The starting design is a 68-residue minibinder that lays two helices against an ArsR-family DNA-binding transcriptional regulator from Microlunatus soli. All structures and outcomes here come from computer prediction, not experiment.

Target: MTPAVADESASLARLARALSDPVRLRMLVALSESPAYPSDLADALKVSPSNMLDHLRHLRECGLVESVPGGVGSFVRLADLHLVTAVEELRNSAAFAVTTRNARSGDRPAGIADESVILAGSCG

Starting binder: SKKEERLDFLYALIEIFRKLLNEVEREIKALAENGSDPEEYAEKIEQAELLKTLIEAAKARIKEIENQ

This is the structural model for those sequences.
């Protein structure tokens, strides 16, 4: 049986790799503040609906987000409170404010992100 | 112990960010040498700069916690 410590290290690596993508960084920051419907997230980040769904699928496969059914639709949130705390620790730095300002708005084609995902294999 | 857990997390995160940065910098060098797609090159440059900023953010947070 793999120790719980190894499991946590793999989870941390998946978070770090996701944070190194400008769109997924902004998604994780937004979700650390509040759960969101995919359409609202796409509008806020100026990402096409199909591109947003691809990013959300990636984060879900990495175990970083989950979809929660809510009557007619579903919304997305960070998978656990440790992720919320982790993202908040980074947000509380002045250097991070510069990072979020410089993150890409999302008008880039998904193809480059797809190439990165292909090379990384699983969730990164 | 709560303070120690936060510091351990931030140090581990920095190590992973450094590892990723090294990988991205090697990719940038390879792209520059092989006459690659300019869009991919720009995206990797942006990724490297993002990683550098994330490392600095984590380091700054460590200092803040240590001063509490």
């Amino acid at each position: 049986m793999t120790p719980a410590v190894a499991d946590e290290s793999a989870s941390l690596a998946r978070l770090a790799r996701a944070l190194s993508d400008p769109v997924r960084l902004r998604m994780l920051v937004a979700l650390s503040e509040s759960p969101a419907y995919p359409s609202d997230l796409a509008d806020a980040l100026k990402v096409s609906p199909s591109n947003m769904l691809d990013h959300l699928r990636h984060l879900r496969e990495c175990g970083l987000v989950e979809s929660v059914p809510g009557g007619v639709g579903s919304f997305v949130r960070l998978a656990d409170l440790h992720l919320v705390t982790a993202v908040e620790e980074l947000r509380n730095s002045a250097a991070f404010a510069v990072t979020t300002r410089n993150a890409r708005s999302g008008d880039r084609p998904a193809g480059i992100a797809d190439e990165s995902v292909i090379l990384a294999g699983s969730c990164g | 112990s709560k303070k120690e857990e936060r510091l351990d997390f931030l140090y581990a995160l920095i190590e992973i960010f450094r590892k990723l940065l090294n990988e991205v910098e090697r990719e940038i060098k390879a792209l520059a040498e092989n006459g690659s797609d300019p869009e991919e090159y720009a995206e990797k440059i942006e990724q490297a700069e993002l990683l550098k900023t994330l490392i600095e953010a984590a380091k700054a947070r460590i200092k803040e916690i240590e001063n509490q």

The binder's first helix sets F9, L13, I16, F17 and L20 against a largely nonpolar target surface that includes L12, A16, L19, A86 and L90. Its second helix runs from the target's S20 and P22 toward F96 and N92, with salt bridges at the margins. Each step edits the running best, initially this design.

Problem: Binder L54, on the second helix, touches the target's L19 and F96. Would L54F make the binder better?

Solution: Probably not; it looks far worse. No reliable bound arrangement emerges, perhaps because a rigid ring cannot fit where leucine does. L54 stays.

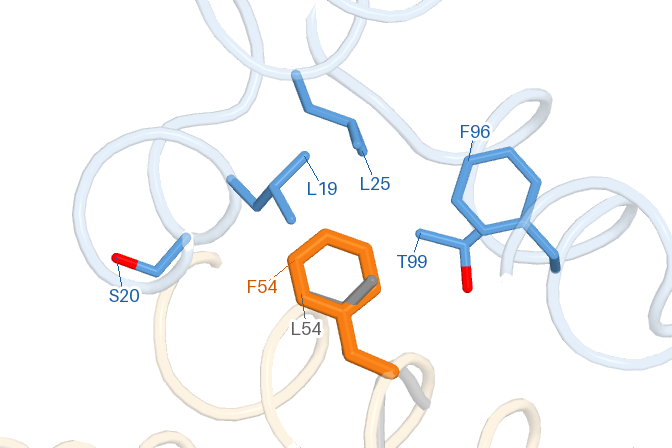
L54F overlaid on the earlier pose near target L19 and F96, with the old side chain gray, the new one orange and target residues blue. Here and below, any dashes link polar atoms that lie close in one sampled model; a bond that most other predictions lack is treated as absent in the text.

Problem: Binder E23, on the first helix, forms a salt bridge with the target's R17. Is E23F worth pursuing for binding?

Solution: No, it is predicted to bind worse. The ring meets target E115 instead, and binder K19 and L20 reach target L119. An oily group may be poorly suited to these charged surroundings, and the edit is dropped.

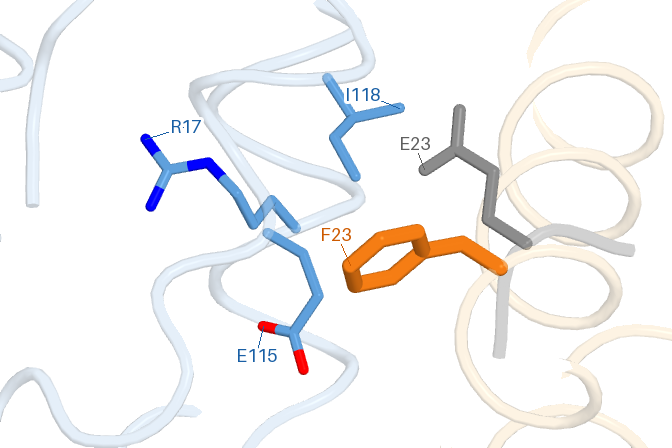
E23F with target R17, E115 and I118.

Problem: Binder L50, on the second helix, rests against the target's S20, D21, P22 and L25. Does L50N make the association less stable?

Solution: No, the modelled association becomes more stable. Asparagine hydrogen-bonds to the backbone of target L19 and S20, probably satisfying polar groups that leucine could only cover. L50N joins the running best.

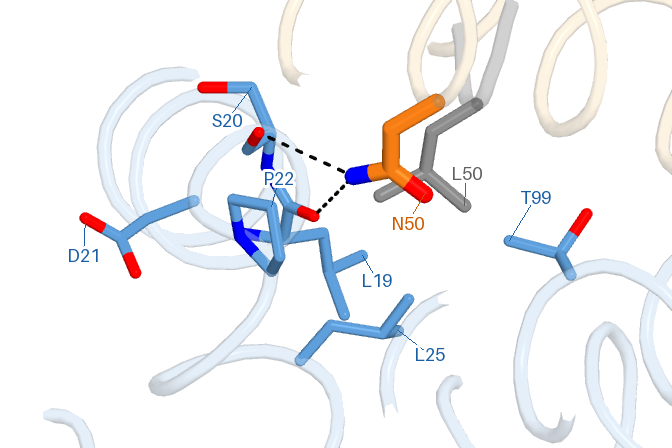
L50N with target L19, S20, D21 and P22.

Problem: Nearby, binder Q47 lies against the target's S20 and hydrogen-bonds to it. What's the likely effect of Q47E?

Solution: Likely a loss in binding, so Q47 stays. Glutamate keeps the same contacts, which leaves the result unexplained, though a charge may be costlier to shield from water than a neutral amide.

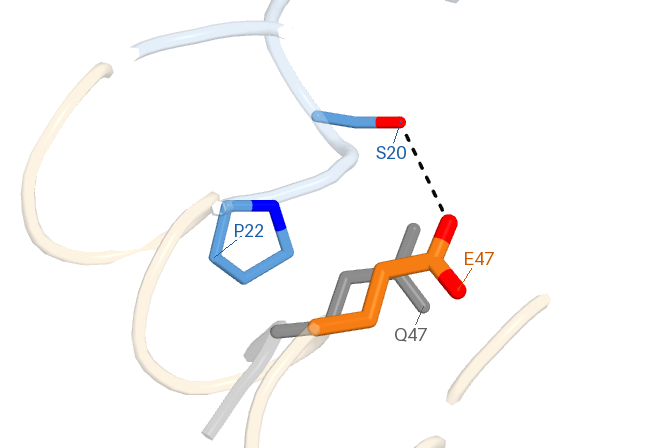
Q47E with target S20 and P22.

Problem: Binder Y41, on the second helix, has no lasting contact with the target. Would Y41W make the binder better?

Solution: Probably not; it looks unchanged. Tryptophan finds no partner either, and although binder R61 now touches target S93, the edit is not kept.

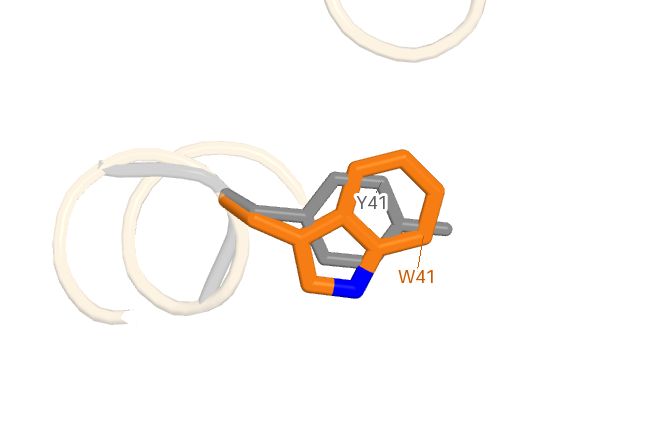
Y41W with the old binder overlaid on the new pose and no target residue close enough to draw.

Problem: Binder F17 touches target A16 and L19, binder A57 touches target F96 and has a backbone hydrogen bond with S93, and binder R61 pairs with target E89. Is the F17R, A57Y, R61Y variant worth pursuing?

Solution: No, it is predicted to bind far worse, with no dependable pose, and is discarded. A charge on a nonpolar patch, crowding at position 57 or the lost salt bridge could each contribute.

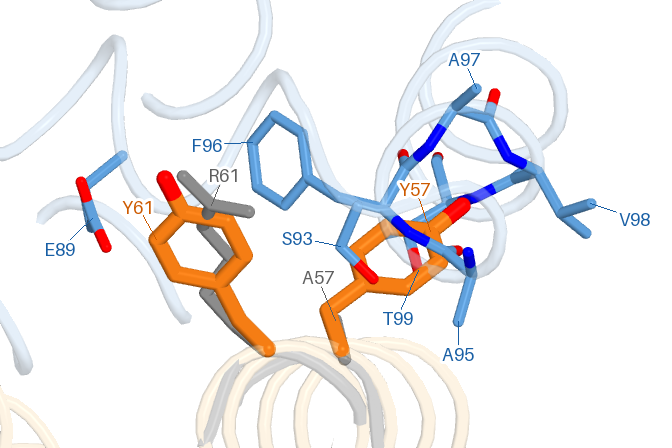
A57Y and R61Y overlaid on the earlier pose near target E89, S93 and F96.

Problem: Binder L20, on the first helix, sits against the target's A16 and R17. Does L20F make the association less stable?

Solution: Yes, it is computed to be much less stable. Phenylalanine touches the same residues, so contacts alone offer no explanation; its flat ring may fit the helix surface less well. L20 stays.

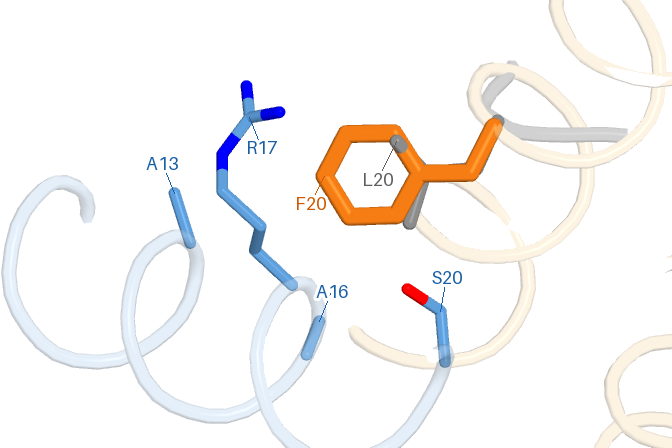
L20F with target A13, A16 and R17.

Problem: Binder F9, on the first helix, contacts the target's L12 and A86. What's the likely effect of F9I?

Solution: Likely a gain in binding. Isoleucine nestles against target T85 and A86, while binder R6, F17 and R61 gain contact with target E89, L90 and N92, respectively. The smaller nonpolar side chain may let both helices settle closer. F9I is carried forward.

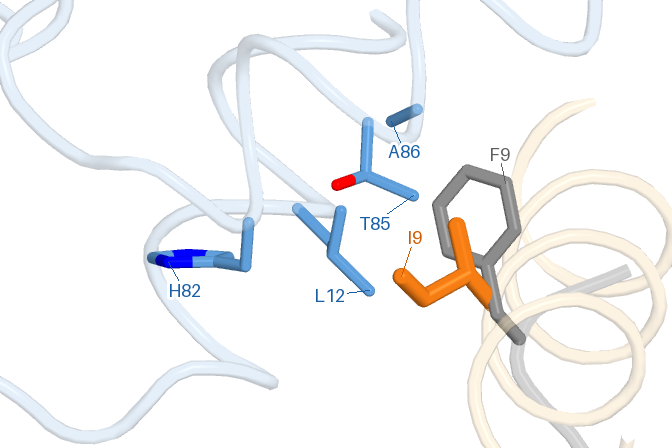
F9I with target L12, T85 and A86.

Problem: Binder L20 touches target A16 and R17, binder A42 has no regular partner, and binder R61 bridges to target E89 while touching N92 and S93. Would L20V, A42D and R61M together make the binder better?

Solution: Probably not; it looks far worse, with no trustworthy pose, and none is kept. Valine has less reach and methionine cannot form a salt bridge, but the blame cannot be assigned to any one edit.

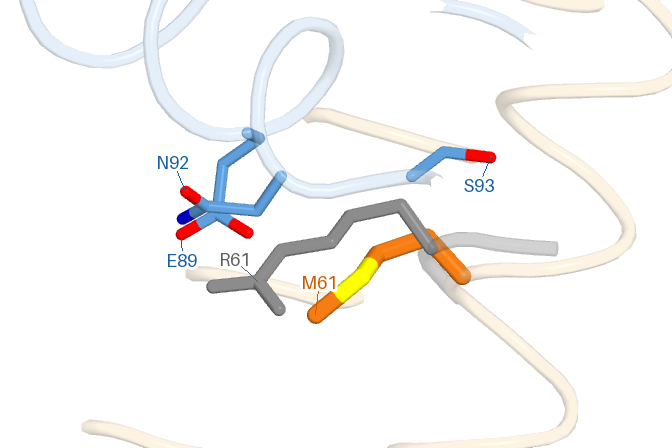
R61M with target E89, N92 and S93.

Problem: Binder I9 lies against the target's T85 and A86. Is I9Q worth pursuing for binding?

Solution: No, predicted binding is worse. Glutamine touches target L12 and A86 and hydrogen-bonds to the backbone of H82, but binder I16 loses target L12. The new bond apparently does not repay placing a polar group in this mostly nonpolar site. I9 stays.

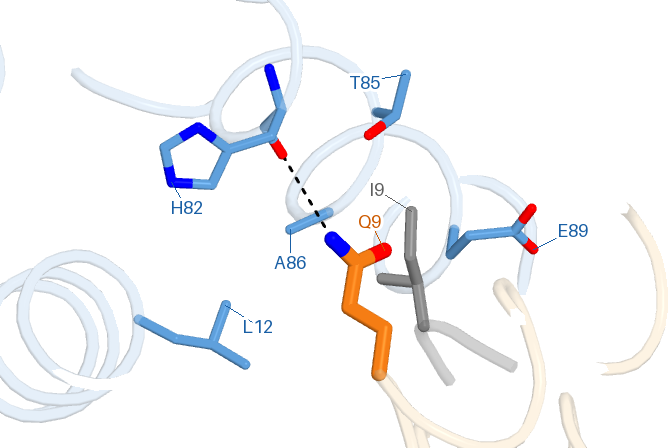
I9Q with target L12, H82, T85 and A86.

Problem: Binder Y11, on the first helix, makes no consistent target contact. Does Y11R make the association less stable?

Solution: No, predicted stability is about the same. Arginine does not engage the target either, which probably explains the indifference. The running best keeps Y11.

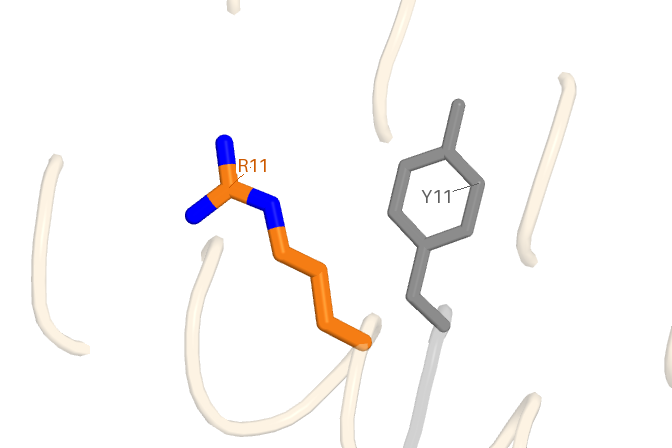
Y11R, with no target residue close enough to draw.

Problem: On the binder's second helix, E43 has no regular partner, R61 engages target E89, N92 and S93, and I65 only grazes E89. What's the likely effect of E43M, R61N and I65D together?

Solution: Likely a large loss in binding, with no convincing pose, so all are dropped. Removing a positive charge and adding a negative one near target E89 could be unfavorable, though neither change is tested alone.

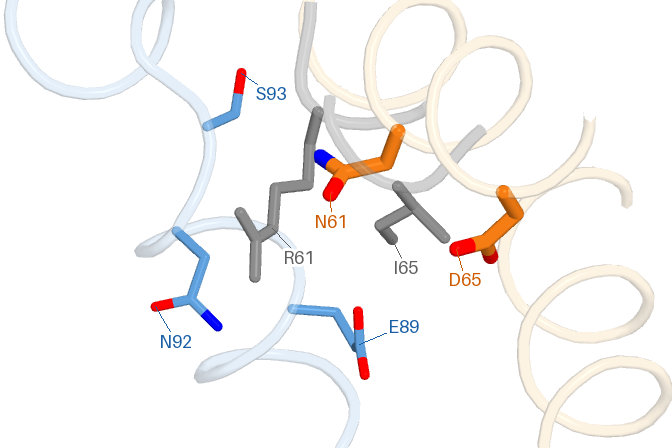
R61N and I65D with target E89, N92 and S93.

Problem: Binder E23 still pairs with the target's R17. Would E23N make the binder better?

Solution: Probably not; it looks unchanged, and E23 stays. Asparagine holds no lasting contact, while binder E64 gains one with target A94. The salt bridge thus seems dispensable, suggesting that E23F suffered more from its ring than from the missing charge.

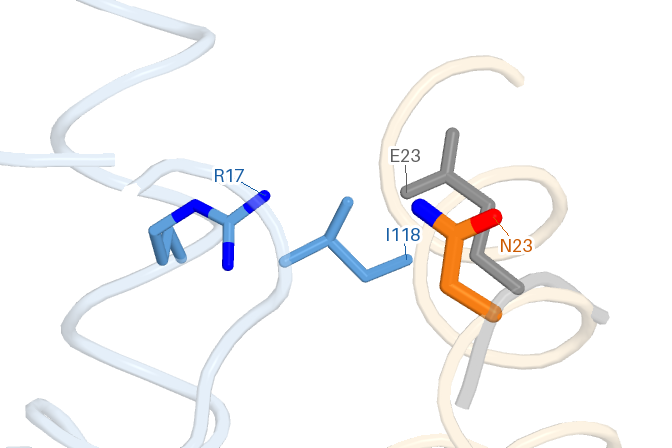
E23N with target R17 and I118.

Problem: Binder I9 occupies the site beside target T85 and A86. Is I9G worth pursuing for binding?

Solution: No, it is expected to bind far worse, and I9 stays. Glycine loses those contacts, probably leaving a gap, and may also loosen the helix.

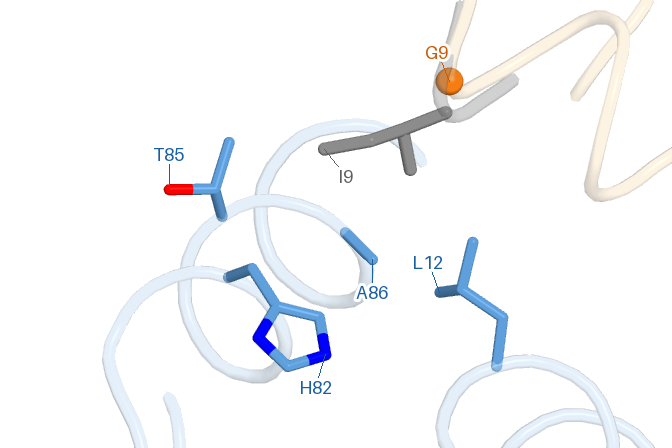
I9G with target L12, T85 and A86.

Problem: Binder E64, on the second helix, hydrogen-bonds to the backbone of target A94. Does E64F make the association less stable?

Solution: Yes, the modelled association is less stable. Phenylalanine cannot make that bond and finds no replacement contact, which plausibly explains the loss. E64 stays.

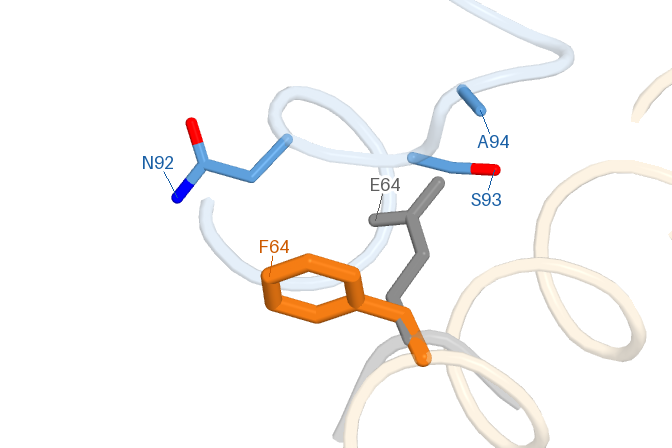
E64F with target N92, S93 and A94.

Problem: Binder A12 only brushes target L12, binder T53 touches target T99, and binder A60 skims target S93 and A95. What's the likely effect of A12E, T53N and A60R together?

Solution: Likely a gain in binding, and all three are kept. Binder E12 hydrogen-bonds to target S9 and lies along S9 and L12, binder N53 just grazes target A97, and binder R60 rests on target A94 and A95. Longer side chains may extend the interface at its edges, but no edit can be credited individually.

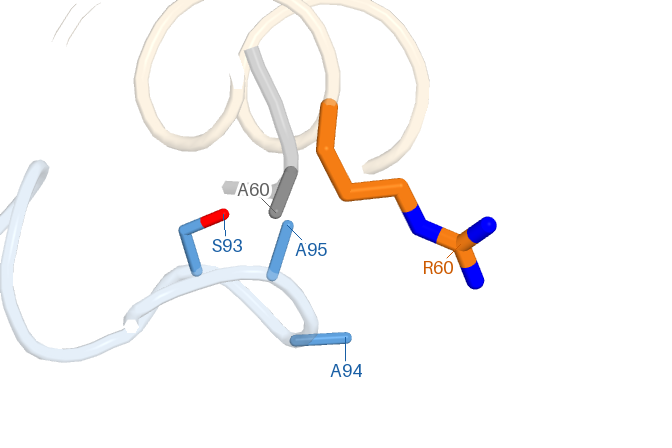
A60R with target S93, A94 and A95.

The overall best carries F9I, A12E, L50N, T53N and A60R. It is predicted to bind far better than the start, with a confidently modelled interface.

Final binder: SKKEERLDILYELIEIFRKLLNEVEREIKALAENGSDPEEYAEKIEQAENLKNLIEAAKRRIKEIENQ

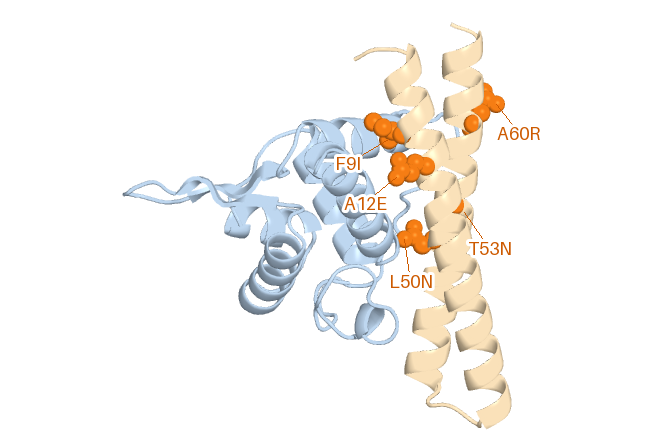
The final complex, with the target pale blue, the binder pale orange and side chains that differ from the start as orange spheres.

For this target, the predictions favor a nonpolar core at binder positions 9, 13, 16, 17, 20 and 54, facing target L12, A16, L19, A86 and L90, although 13 and 16 go untested. Isoleucine suits position 9 better than phenylalanine, glutamine or glycine, and leucine beats phenylalanine at 20 and 54.

Around that core, they favor polar binder side chains: asparagine at 50 for the backbone of target L19 and S20, neutral glutamine at 47 for target S20, and glutamate at 64 for the backbone of target A94. Binder E12, N53 and R60 are supported only as a set. Keeping binder R61 opposite target E89 seems prudent, though it is only ever replaced alongside other edits. Binder position 23 accepts glutamate or asparagine, and the swaps at 11 and 41 matter little. The predictions argue against phenylalanine at binder positions 20, 23, 54 and 64, glutamate at 47, and leaving position 9 polar or empty.